# Nanobody substitutions against a PTS EIIA type-2 domain

The target is a PTS EIIA type-2 domain-containing protein from a Planctomycetota bacterium.

Target sequence: MSTLADLILPQHVAWLETRSKSEALSQLLQRLSQSRAVKDEAALRNAVLAREVLMSTGIGYGVAVPHAKIPTVESFVVAIGISPDGIDYTSAIDDAPVRLVVMIAGPDRAQEGYLTLLSTLMRFIKSEKGKILSSTTPEDVARLGRRYPVDLPPGALPAQPRSA

Starting nanobody, numbered sequentially rather than by an antibody scheme: QVQLVESGGGLVQPGGSLRLSCAASGFTLSHYNTAWFRQAPGKEREGVSWLYAFFGITTYVDSVKDRFTISRHNANNTVYLQMNMLKPEDTAIYYCAAREILGGDRPEGTFAYWGQGTQVTVSS

Every structure and binding outcome described here is computed, not measured.

(1) The first variant carries L102D in the binder's CDR3. L102 packs against target V65, H67, Y114 and L118, and its backbone hydrogen-bonds to H67. The substitution is predicted to diminish binding, and the starting design remains the incumbent. No reliable pose emerges, plausibly because a short, charged side chain cannot replace leucine on this largely nonpolar patch.

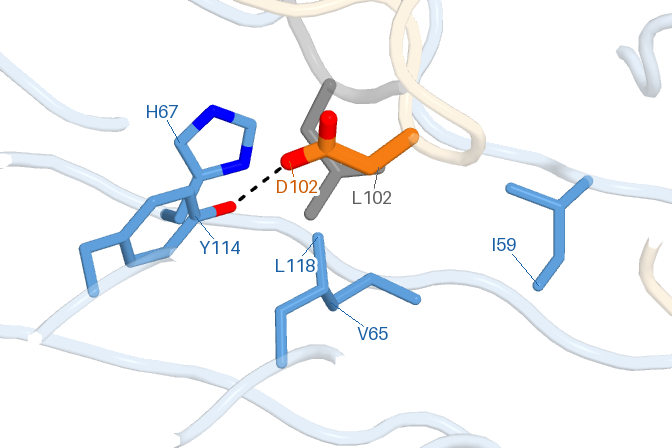
L102D near target V65, H67, Y114 and L118, with the old side chain gray, the new one orange and target residues blue. Dashes in these pictures mark polar contacts in a single prediction; some don't hold up in repeat predictions, and the text doesn't count them.

(2) I57F alters a CDR2 residue that rests on target Y61 and I93. This variant is predicted to diminish binding and is dropped. Its placement is uncertain, but a rigid ring may fit this spot less well than branched isoleucine.

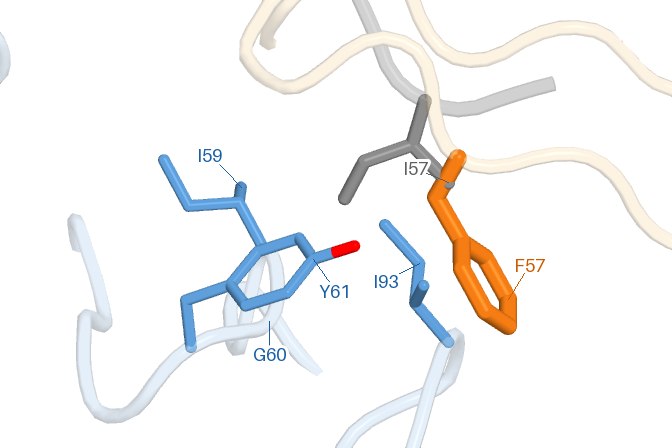
I57F with target I59, G60, Y61 and I93.

(3) F55W enlarges a CDR2 ring that contacts target I59, G60, Y61, V63 and K126. It is predicted to boost binding greatly, and the variant becomes the incumbent. W55 hydrogen-bonds to the backbone of target I59 and G60 and packs against Y61, V63, I93 and K126. The pose shifts, costing binder I101 its contact with target L118 and binder L102 its hydrogen bond to H67. Indole probably suits this loop because it adds both surface and an NH donor that phenylalanine lacks.

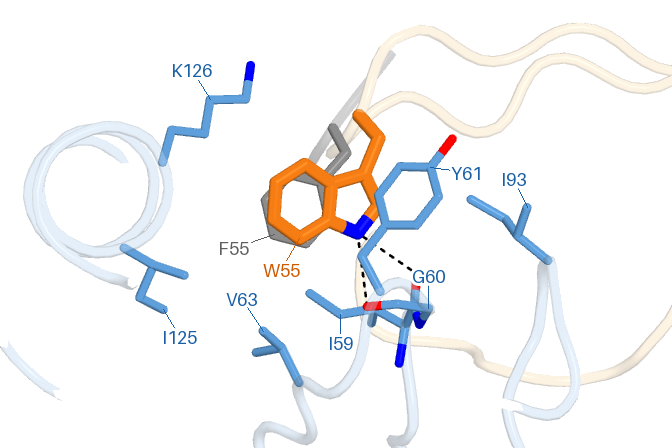
F55W with target I59, G60, Y61, V63, I93 and K126.

(4) F54S and R106Q are made together. In CDR2, F54 lies against target I59, M122, I125 and K126, with a backbone hydrogen bond to K126; in CDR3, R106 forms a salt bridge with target D95. The pair is predicted to diminish binding severely and is discarded. No dependable pose results. Removing a well-packed ring is a likely cause, although its effect cannot be separated from the loss of charge.

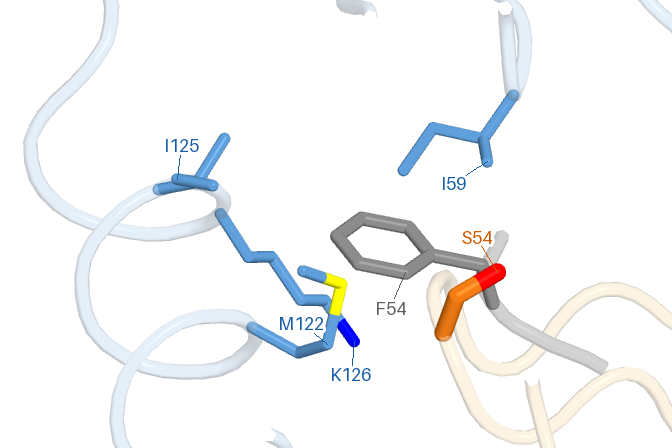
F54S with target I59, M122, I125 and K126.

(5) The next variant combines Y52R and L102K. Y52, in CDR2, touches target A92 and I93, while L102 packs on V65, H67 and L118 and now hydrogen-bonds through its backbone to target R51. Together they are predicted to diminish binding sharply, so the incumbent stands. The complex cannot be modelled with confidence. Both substitutions bring positive charge to mostly nonpolar contacts, and either could be responsible.

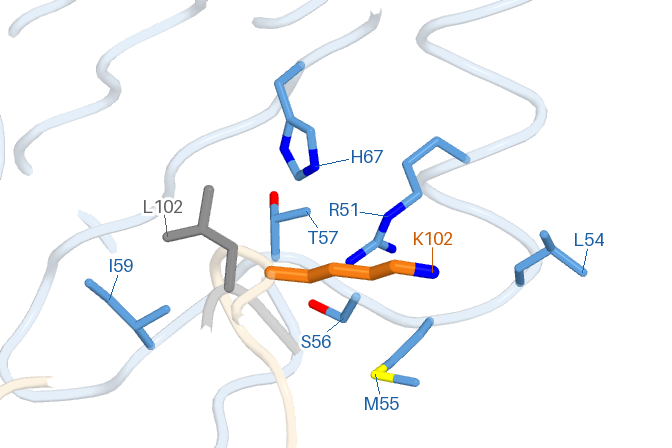
L102K, with the variant laid onto the earlier design's pose, near target R51, M55, I59 and H67.

(6) G104Q adds a side chain to a CDR3 glycine whose backbone hydrogen-bonds to the backbones of target S56 and A92. The substitution is predicted to diminish binding and is not kept. Q104 only grazes target R51 and K69, and both hydrogen bonds are gone. Glycine's small size and flexibility may be what lets the two backbones approach.

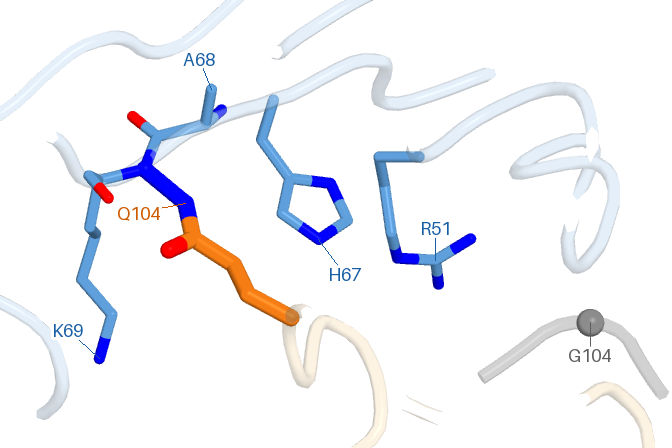
G104Q, with the old binder laid onto the new pose, near target R51, H67, A68 and K69.

(7) R106H replaces the arginine paired with target D95. This too is predicted to diminish binding, leaving the incumbent in place. H106 makes no consistent contact with the target, presumably because histidine is shorter and mostly uncharged.

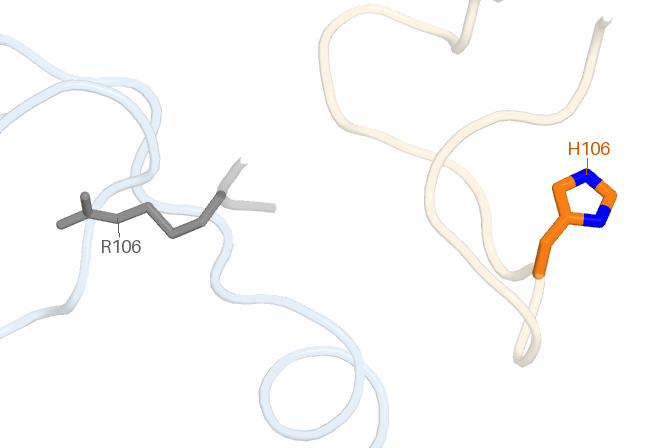
R106H, with the old binder laid onto the new pose and no target residue close enough to draw.

(8) H31F changes a CDR1 residue that only brushes target L115 and S119. The variant is predicted to boost binding substantially and takes over as the incumbent. F31 packs against L115, L118 and S119 on a target helix. A nonpolar ring likely covers these leucines better than the polar imidazole does.

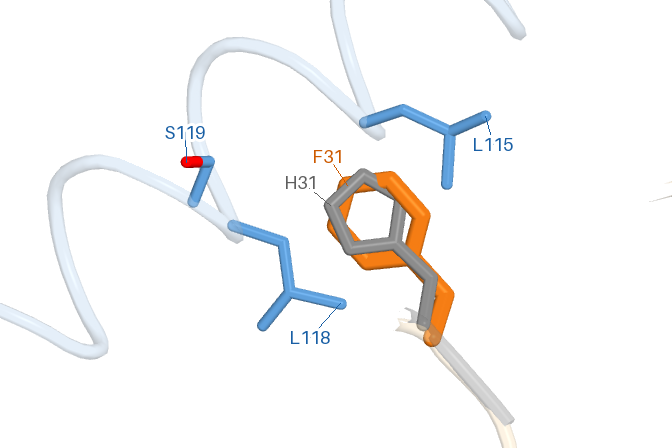
H31F with target L115, L118 and S119.

(9) F31Y is paired with W55V. F31 sits on target L115, L118 and S119, while W55 hydrogen-bonds to the backbone of I59 and G60 and contacts Y61, V63, I93 and K126. The combination is predicted to diminish binding greatly and is set aside. It yields no trustworthy pose. Valine lacks the indole's reach and donor, which may be explanation enough, so the tyrosine hydroxyl cannot be judged separately.

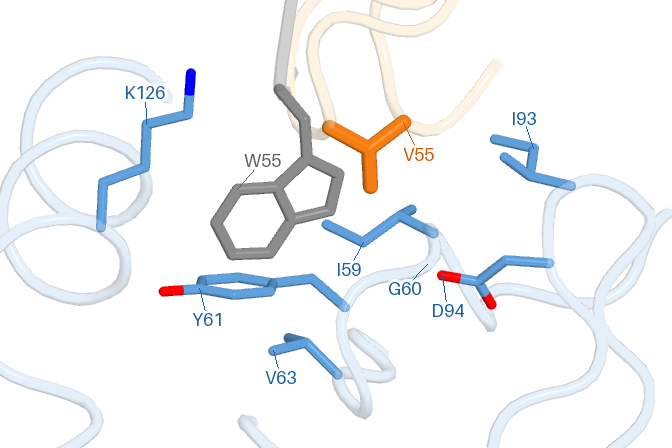
W55V with target I59, G60, Y61, V63, I93 and K126.

(10) S30R and Y52W are introduced together. S30, in CDR1, has no stable target contact, and Y52 rests on target A92 and I93. The pair is predicted to boost binding, and both substitutions enter the incumbent. R30 hydrogen-bonds to target S119, and W52 retains the tyrosine's partners. Binder W55 now packs on G60 instead of hydrogen-bonding to it, and binder F54 stops packing on K126. The R106 salt bridge to target D95 also disappears, so it seems dispensable here. Arginine's reach or the larger ring could account for the gain; neither is tested alone.

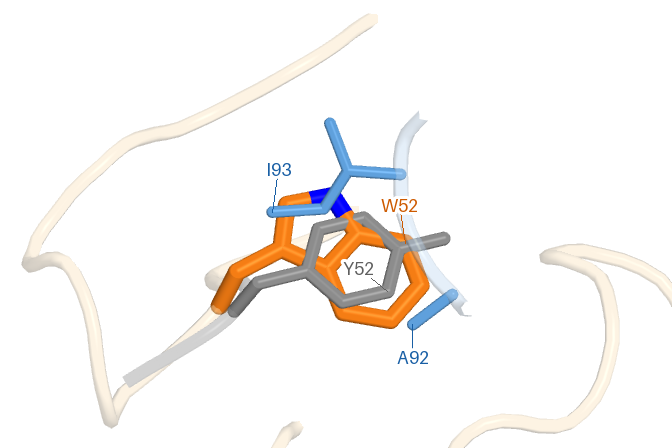
Y52W with target A92 and I93.

(11) R99L replaces a CDR3 arginine in marginal contact with target M55. It is predicted to diminish binding and is not carried forward. L99 does pack against M55, while binder W55 loses its packing on target G60. These small changes do not clearly explain the result.

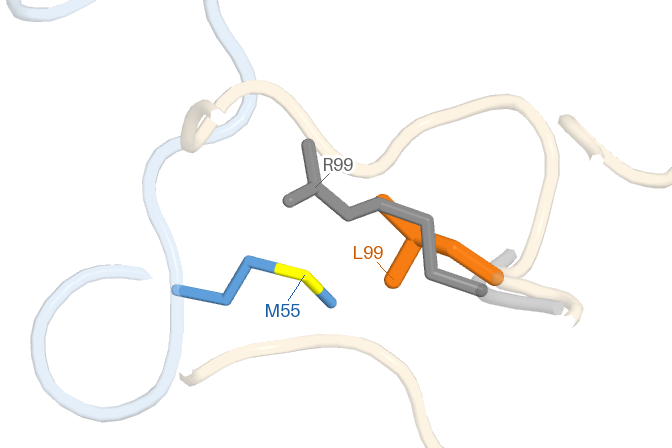
R99L beside target M55.

(12) T110V swaps a hydroxyl for a methyl on a CDR3 residue that packs on target M55. Binding is predicted to be essentially unchanged, and the incumbent keeps T110. V110 makes the same contact, which suggests that the shared branched shape matters more than polarity.

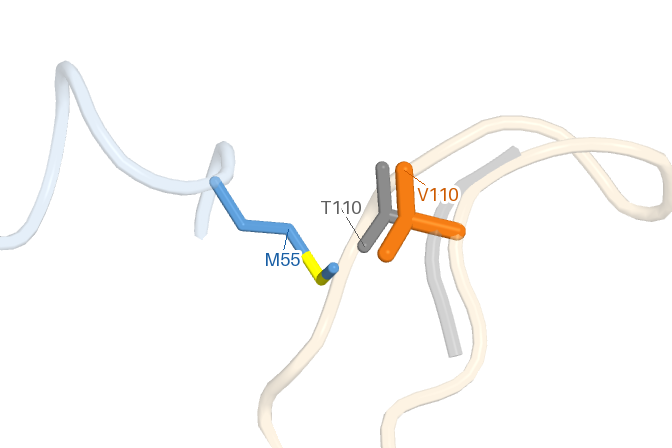
T110V beside target M55.

(13) L102G removes the side chain that lies on target V65, H67 and L118, at a residue whose backbone bonds to R51. The substitution is predicted to diminish binding markedly and is rejected. G102 merely skims target R51 and the loop from M55 to I59. Binder F54 regains packing on K126 and binder W55 its hydrogen bond to G60, but these apparently cannot offset the vacated hydrophobic site.

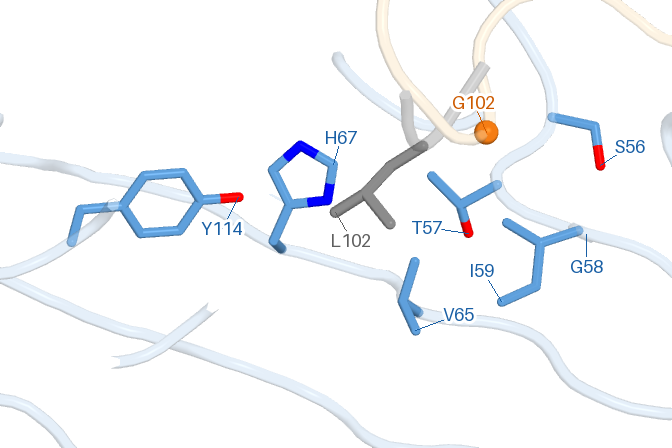
L102G with target I59, V65, H67 and Y114.

(14) W52Y and L102M come together. W52 contacts target A92 and I93, and L102 has its R51 hydrogen bond and its packing on V65, H67 and L118. The variant is predicted to diminish binding steeply, so the incumbent holds. Both new residues keep their packing partners, but M102 lacks the bond to R51. Binder F54 again packs on K126, and binder W55 trades packing on G60 for a hydrogen bond. The contacts hardly explain so large a drop; the smaller ring or the flexible, unbranched methionine may fit less snugly.

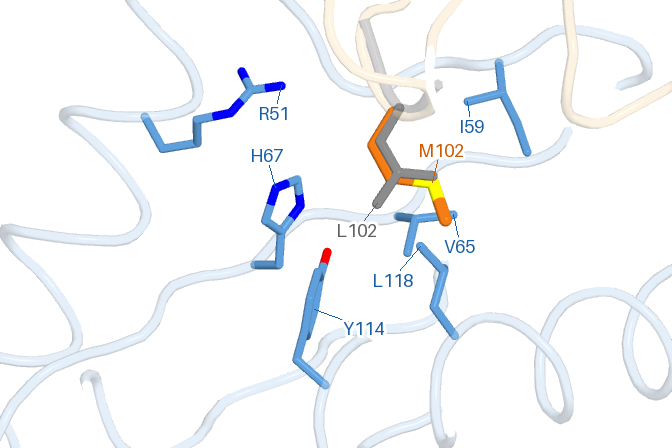
L102M with target R51, V65, H67, Y114 and L118.

(15) I57Y and I101F replace two isoleucines, the first touching target Y61 and I93 and the second, in CDR3, touching M122. The two are predicted to diminish binding strongly and are not retained. Y57 keeps only I93, F101 contacts target I59, L118 and M122, and the pose shifts. Binder F31, F54 and W55 gain contacts with M122, K126 and G60, respectively. However, W55 stops packing on I59, binder E100 loses a salt bridge to R51, and binder G104 loses its bond to S56. The added bulk may displace the binder, though neither substitution can be singled out.

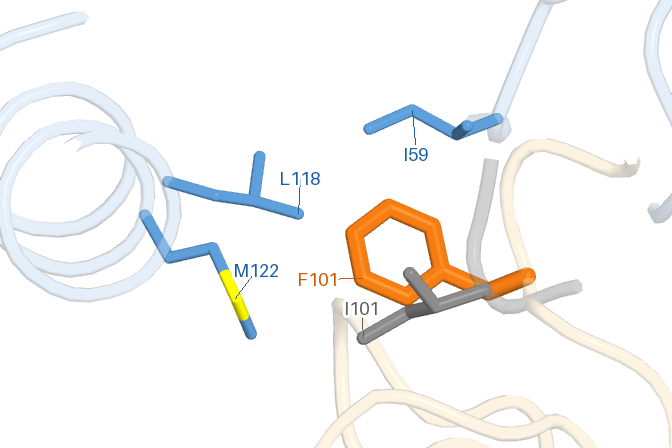
I101F with target I59, L118 and M122.

The best design is variant 10, which carries S30R, H31F, Y52W and F55W. It is predicted to bind far better than the starting nanobody, with a confidently modelled interface.

Final sequence: QVQLVESGGGLVQPGGSLRLSCAASGFTLRFYNTAWFRQAPGKEREGVSWLWAFWGITTYVDSVKDRFTISRHNANNTVYLQMNMLKPEDTAIYYCAAREILGGDRPEGTFAYWGQGTQVTVSS

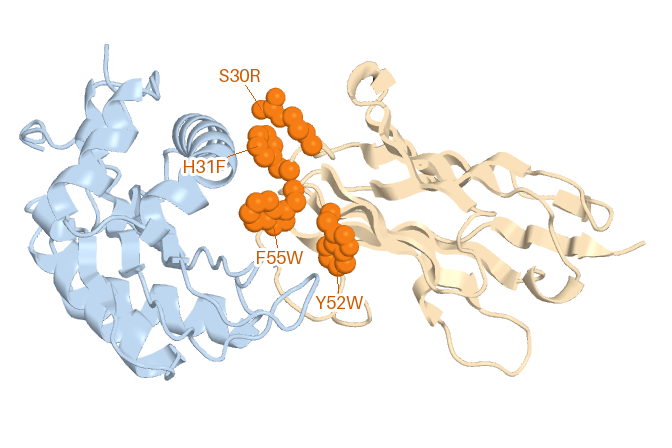
The final complex, with the target pale blue, the binder pale orange and side chains that differ from the start as orange spheres.

Against this target, the predictions favor a largely hydrophobic surface supported by backbone hydrogen bonds. The clearest gains come from tryptophan at binder position 55, which packs on the target loop from I59 to V63 and bonds to its backbone, and phenylalanine at 31, which covers target L115. They also favor keeping binder F54 against target I59, M122 and I125, branched aliphatic residues at 57, 101 and 102, and glycine at 104 beside target S56 and A92. Binder R30 and W52 are favored as a pair, E100 supplies a salt bridge to target R51, and position 110 accepts threonine or valine.

The predictions disfavor charge or glycine at binder position 102, rings at 57, glutamine at 104, leucine at 99 and histidine at 106. Small residues at 54 or 55 also look unfavorable, although that evidence comes only from paired substitutions.